Shaping a minibinder against a STAS domain

The surface that the binder covered on the STAS domain-containing protein of Priestia megaterium ran from a largely hydrophobic helical patch, across a loop with exposed backbone groups, to a helix bearing polar and charged side chains. All structures and binding effects described here came from computation rather than measurement.

Target sequence: MNEAFDRMIELFTLYYGQVSEAQSQAQKMLISELSTPVISISDTVGVLPLIGQVDDYKNSDFAKKVMLQAKELNLSCLIIDLSGAPSIDTMMTNELFQVIKMLDLLGIDTTITGIRPEIALTAVQLGIDMSKLKTYGKLKDAVNKLLHK

Starting minibinder, 65 residues: SEEELKTRRDRLKAERFMLNTRLNDVKNEDPSEETEKEIEILEERIEEITEQIDELEALIAAQNQ

Predicted structure:
């Protein structure tokens, strides 16, 4: 048995594992940046489409990015569309409603579209007061209501 | 049990939210006899669920005495 060869294999495996993990984390960060852009649809109304699954990455700052984009776009209203993300977990549900609360503190009204029964139940169980939320089933209806004014 | 009552209340709250969402959608459609009937049905169901939620909250409060 060649001990020098075994040691070389161990070191190579450790190094390769570290490089692969760094690559994966960089890809997750890039996808997160591209997956949550706030899109301006008027001078004061924006849309945040949630598409796919938002990765749970330790350096992700979803709430901060949304808040900065809304401020930079001078928004008074943000539509958060969940139609493209039918499967979000409890942790993401909580973070989403924390963003809504922070936007309210900044005087930015929110409208939610495409919320599914599972997400509504999770929000209720988290203690969120759902009676204050403006909602529509489809993004199109929220856009029509907000831009027709 | 208290836990069972809270679970039923929370499910009714979620259902009421989904009905309110549907109500907003129907109110955003062009008015018609069909949409006016659906609005009435939705408003009646929402009111019924609200009464059931109030009853469950009263029962939960009674168990905490």

The binder lay along this surface with its first helix. At one end, its D10, K13 and A14 covered the target patch formed by A120, L121, V124 and Q125. Binder F17 nestled among target I115, A120, M130, L133 and T135, with M18 beside it on target I115, R116 and P117. Farther along, binder T21, N24, D25 and N28 made hydrogen bonds to target T135, G137 and D141. Each step modified the best design so far, the current lead, and was compared with it.

In step 1, the predicted outcome of A14V with N20R was improved engagement of the target. Valine kept alanine's contacts with target A120 and L121 and also reached P117, while arginine grazed target S131 from a position that had made no steady contact. Binder M18 lost target I115 and R116. Either substitution could have supplied the gain, and both were carried forward.

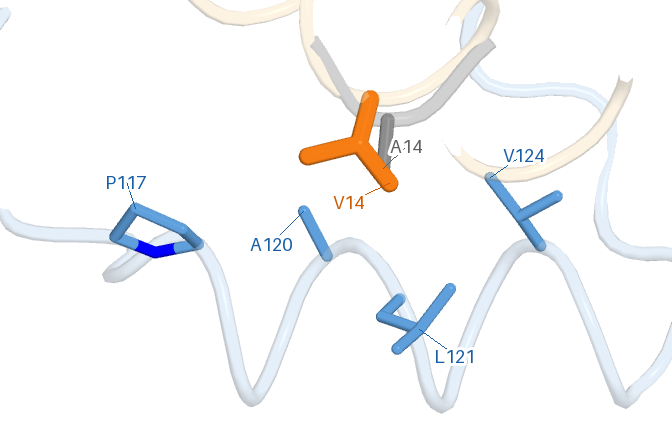
A14V beside target P117, A120, L121 and V124, with the old side chain gray, the new one orange and target residues blue. The close-ups each come from a single predicted structure, whose polar contacts are dashed; the text goes by what most predictions agree on, which may be fewer bonds.

In step 2, the modelled grip of the V14I variant loosened greatly. Valine had rested on target P117, A120 and L121, but with isoleucine the binder could not be placed reliably. The site probably had little room for another carbon.

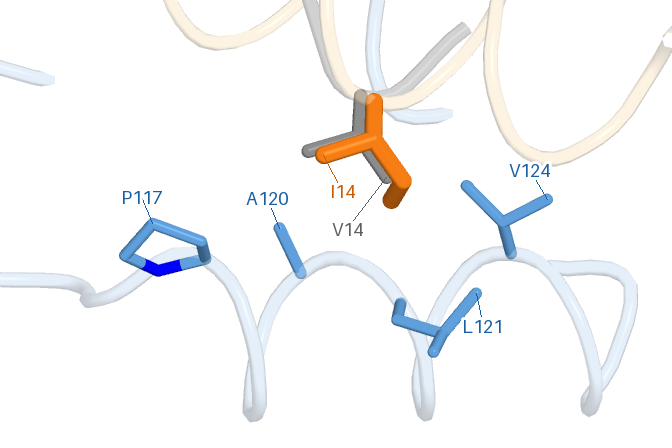
V14I beside target P117, A120, L121 and V124.

Step 3 introduced M18L, and the result was a decline in predicted binding. Leucine still touched target P117, but binder V14 no longer did. The branched side chain may have fitted less easily than flexible methionine, disturbing its neighbor's packing.

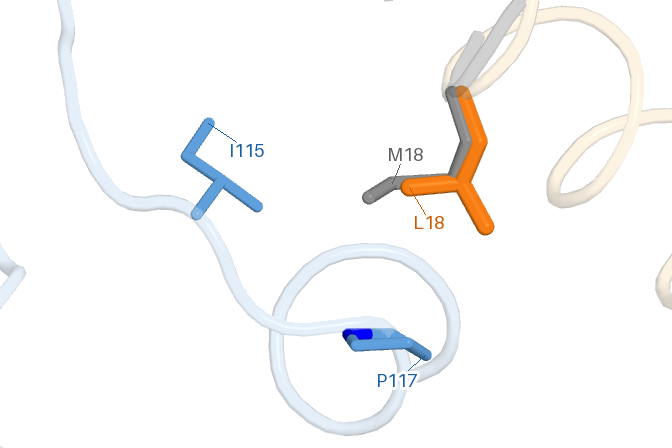
M18L with target I115 and P117.

For step 4, which combined D10V, F17L, N24L and D25Y, the computed outcome was a large loss. No dependable bound structure emerged. The substitutions removed the aromatic ring at 17 and the side chains that had bonded to the backbone of target T135 and G137, but the blame could not be divided among them.

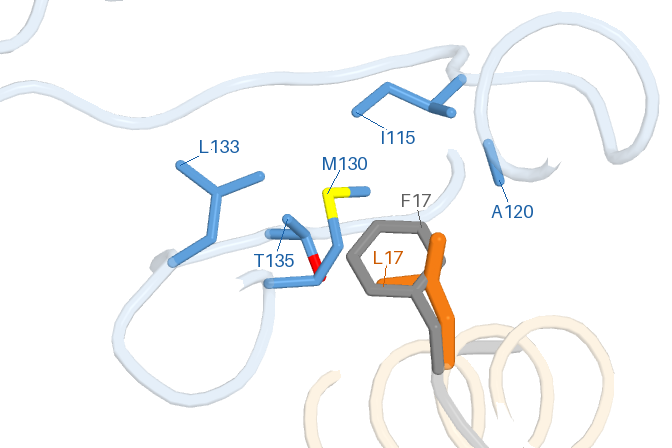
F17L, overlaid on the earlier pose, among target I115, A120, M130, L133 and T135.

In step 5, the variant carrying K13E, F17H, M18Q and D25L was predicted to hold the target far more loosely, and its placement was uncertain. Plausibly the chemistry was mismatched twice over, with polar groups at the hydrophobic center and a leucine unable to bond to target G137.

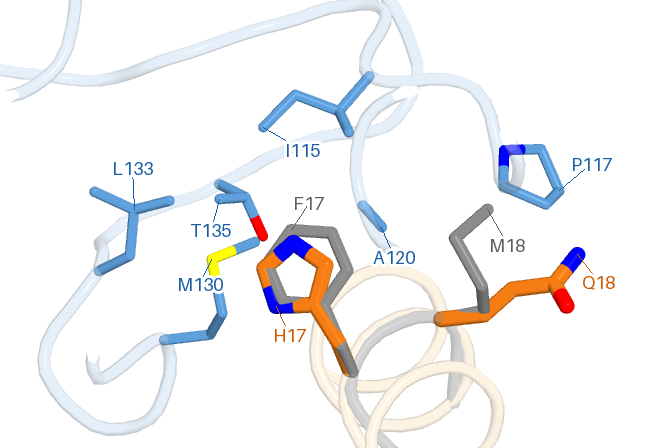
F17H and M18Q, overlaid on the earlier pose, with target I115, P117, A120, M130, L133 and T135.

Introducing N28E in step 6 brought an improvement in predicted binding. Asparagine had touched target Y136 and K145 and bonded to the backbone of D141. The longer glutamate lay against D141 and K145 and hydrogen-bonded to N144, and its charge may have suited the nearby lysine. Binder D25 also settled against target G137 and D141. This variant became the current lead.

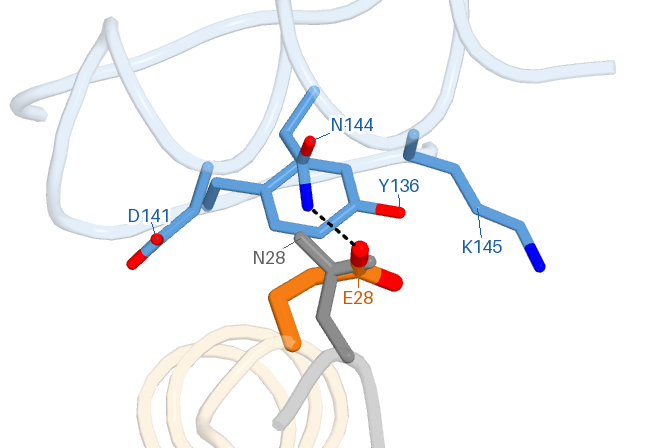
N28E with target Y136, D141, N144 and K145.

The expected outcome of T21V with N24V, in step 7, was a large loss of engagement. Valine has no polar side-chain group, and both hydrogen bonds to target T135 disappeared. V21 only brushed the loop, and binder D25 lost its packing. A new salt bridge from binder E28 to target K145 evidently did not compensate.

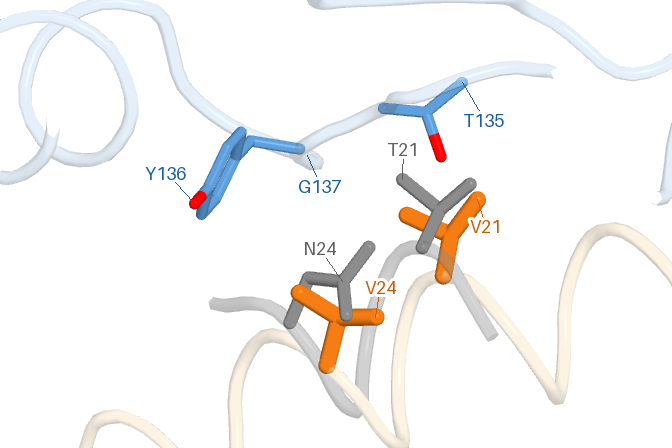
T21V and N24V against target T135, Y136 and G137.

In step 8, the computed grip of the D25S variant loosened. In the current lead, aspartate bonded to the backbone of both target G137 and K138, although it sat near the like-charged D141. Serine kept the G137 bond and added one to D141, but lost the K138 bond and the packing on Y136 and G137. Fitting the loop seemed to matter more than relieving the repulsion.

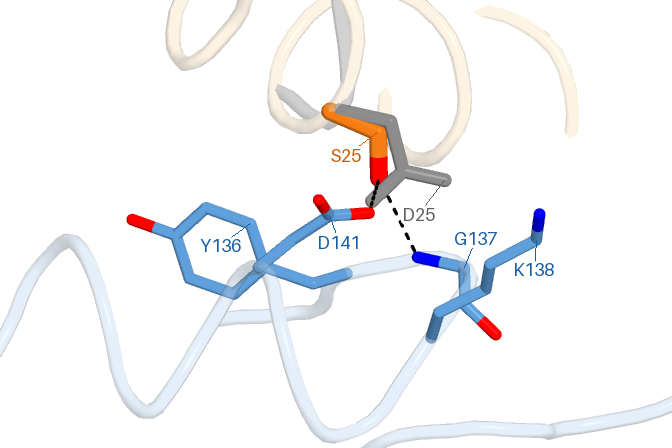
D25S with target Y136, G137, K138 and D141.

Step 9 introduced D25R, and predicted binding declined steeply. A positive charge might seem a natural partner for target D141, yet arginine merely rested against it and gave up both backbone hydrogen bonds. A short carboxylate, well suited to accepting bonds from backbone NH groups, was apparently the better match.

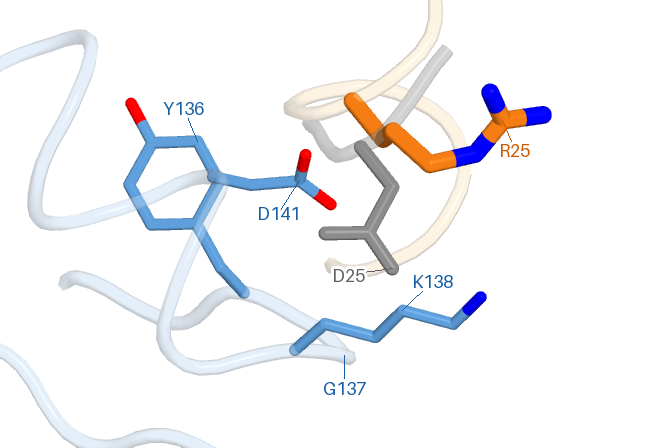
D25R with target Y136, G137, K138 and D141.

In step 10, the predicted outcome of R11Q was essentially no change. Neither side chain touched the target consistently, and the current lead was retained. The bond from binder E28 to target N144 vanished without evident cost, which suggested that it was dispensable.

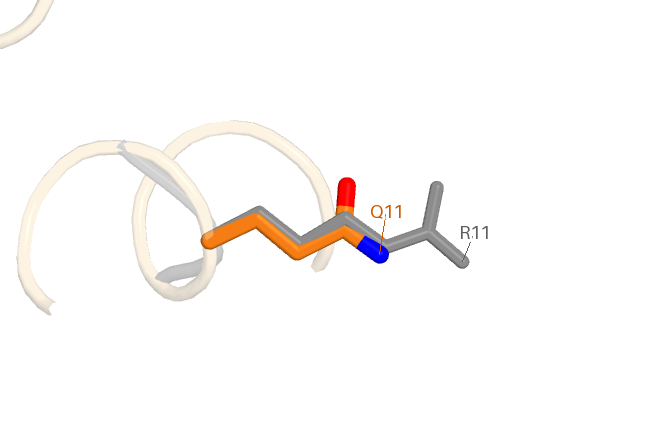
R11Q, with no target residue near enough to be drawn.

The modelled grip of the M18I and E28H variant, in step 11, loosened sharply. Methionine had touched target P117, and glutamate had met D141, N144 and K145. With no trustworthy structure for the variant, contacts could not show which replacement did the harm.

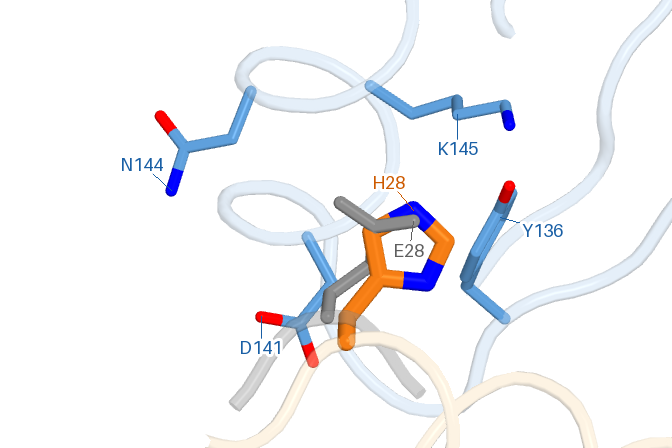
E28H near target Y136, D141, N144 and K145.

Introducing D25N and E28Y in step 12 gave a large decline in computed binding. Asparagine, similar in shape to aspartate but neutral, retained only the bond to target G137. Tyrosine lay against target N144 and K145 and bonded to the backbone of N144, but left D141. The loss of two negative charges near target lysines may have contributed.

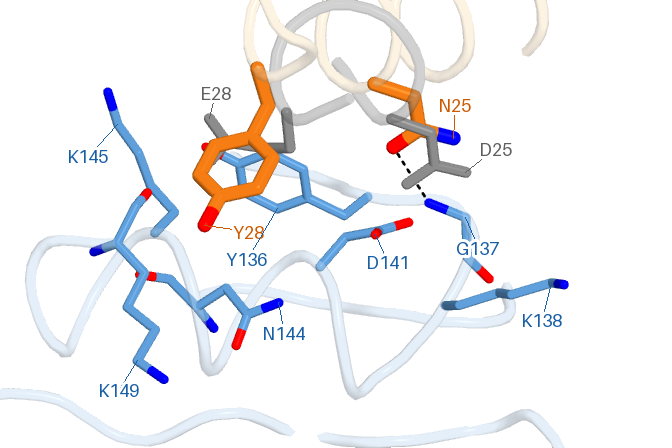
D25N and E28Y with target Y136, G137, K138, D141, N144 and K145.

In step 13, the outcome predicted for T21H with N24Q was a large loss. Histidine preserved a hydrogen bond to target T135, but glutamine lost the backbone bond that asparagine had made there, and binder D25 lost contact with target Y136 and G137. The larger side chains may have propped the helix away from the loop.

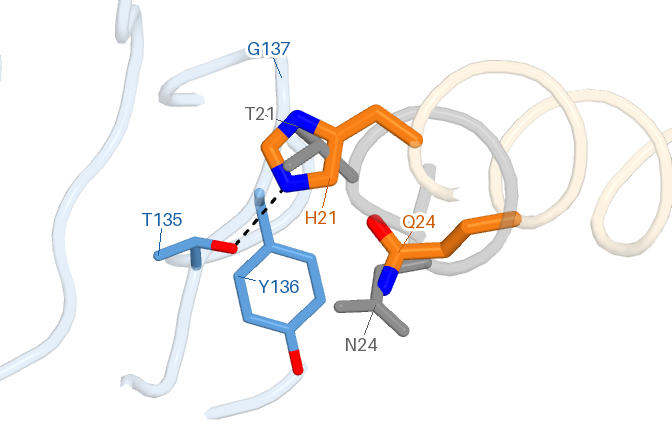
T21H and N24Q against target T135, Y136 and G137.

In step 14, the D25R and E28F variant had a much looser predicted grip. Arginine again touched only target D141, while phenylalanine lay on N144 and K145 without a hydrogen bond. Since D25R had been very costly alone, this said little about phenylalanine.

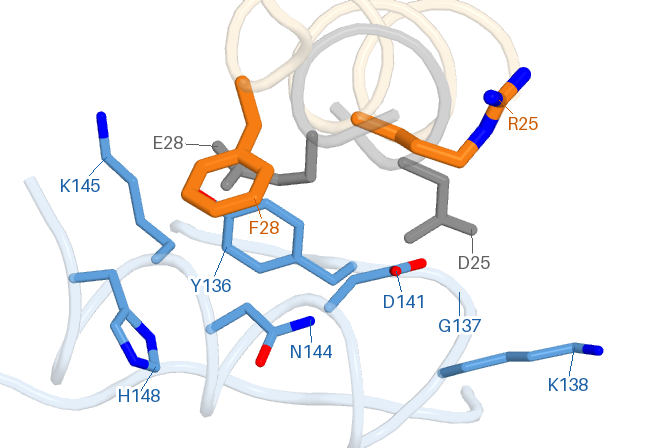
D25R and E28F with target Y136, G137, K138, D141, N144 and K145.

Step 15 introduced F17H alone, and modelled binding declined. Histidine kept target M130 and T135 but lost I115, A120 and L133. The smaller, more polar ring probably filled this hydrophobic site less well.

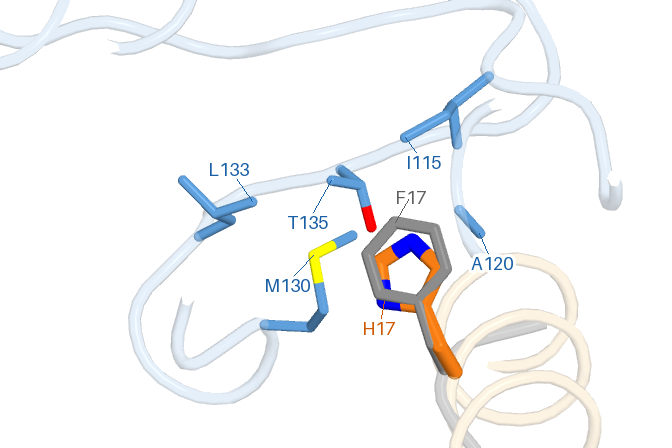
F17H among target I115, A120, M130, L133 and T135.

For L5A, V14A, T21G and E34A together, in step 16, the computed outcome was improved engagement. Glycine gave up threonine's bond to target T135, and a backbone-to-backbone hydrogen bond formed with G137, perhaps because the absence of a side chain allowed a closer approach. With alanine restored, position 14 no longer reached target P117, but binder M18 regained I115 and R116, and binder D10 regained Q125. Positions 5 and 34 made no lasting target contact before or after. No substitution could be credited individually, and all four passed into the current lead.

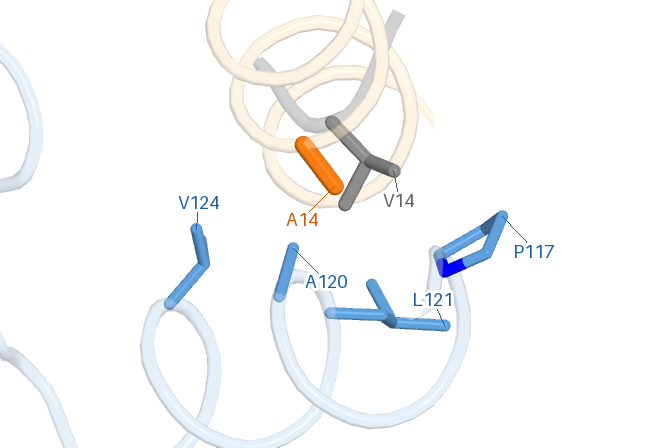
V14A beside target P117, A120, L121 and V124.

In step 17, the expected grip of the F17P and D25E variant loosened greatly. Proline, which tends to distort helices, lost target I115 and L133. Glutamate formed a salt bridge with target K138 but forfeited the backbone bonds to G137 and K138, so keeping the charge did not keep the contacts in this variant.

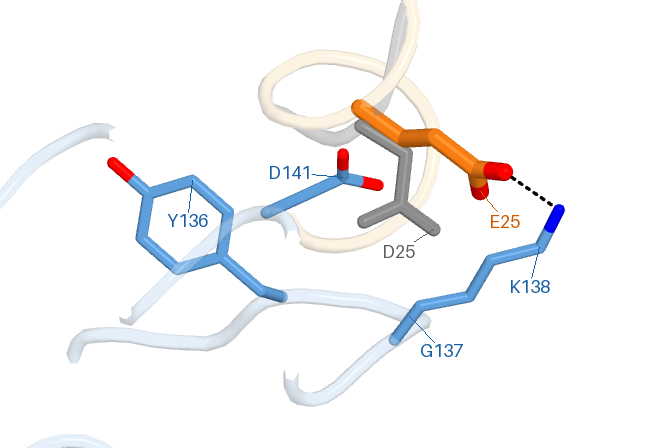
D25E with target Y136, G137, K138 and D141.

Introducing D10P, R11S, K13P and R20N in step 18 produced a decline in predicted binding. In the current lead, R20 bonded to the backbone of target M130 and L133 and rested on S131, whereas asparagine only grazed T135. Binder P10 just skimmed target V124 and Q125, while contacts at 11 and 13 changed little. Both the lost arginine bonds and helix strain from the prolines were plausible causes.

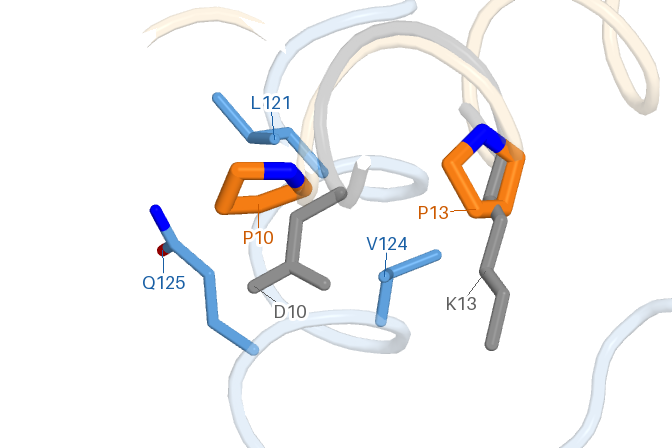
D10P and K13P near target L121, V124 and Q125.

The best design was the one from step 16, predicted to bind far better than the start. It carried L5A, N20R, T21G, N28E and E34A, with position 14 back at its original alanine.

Final sequence: SEEEAKTRRDRLKAERFMLRGRLNDVKEEDPSEATEKEIEILEERIEEITEQIDELEALIAAQNQ

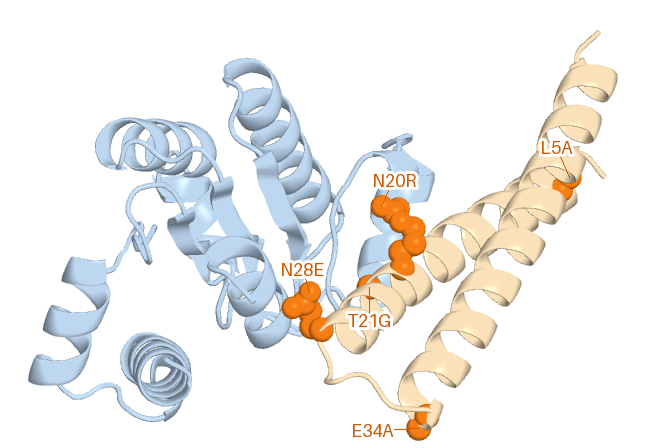
The final complex, with the target pale blue, the binder pale orange and side chains that differ from the start as orange spheres.

For this target, the predictions favored a helix with a hydrophobic center: phenylalanine at binder position 17 against target I115, M130 and L133, methionine at 18 beside P117, and alanine or valine at 14 over A120 and L121. Binder D10 and K13 extended the interface over target V124. Along the loop, they favored hydrogen bonds to the target's backbone, from arginine at 20, glycine at 21, asparagine at 24 and aspartate at 25, although of these only position 25 was tested alone. Glutamate was preferred at 28, beside target D141 and K145.

The predictions argued against isoleucine at 14, histidine at 17, leucine at 18, and serine or arginine at 25. With less certainty, because the substitutions came in groups, they also disfavored prolines within the binding helix and valines or larger side chains at 21 and 24. Every variant that replaced binder D25 was predicted to bind less well, so its bonds to the target loop appeared worth keeping even beside a like charge.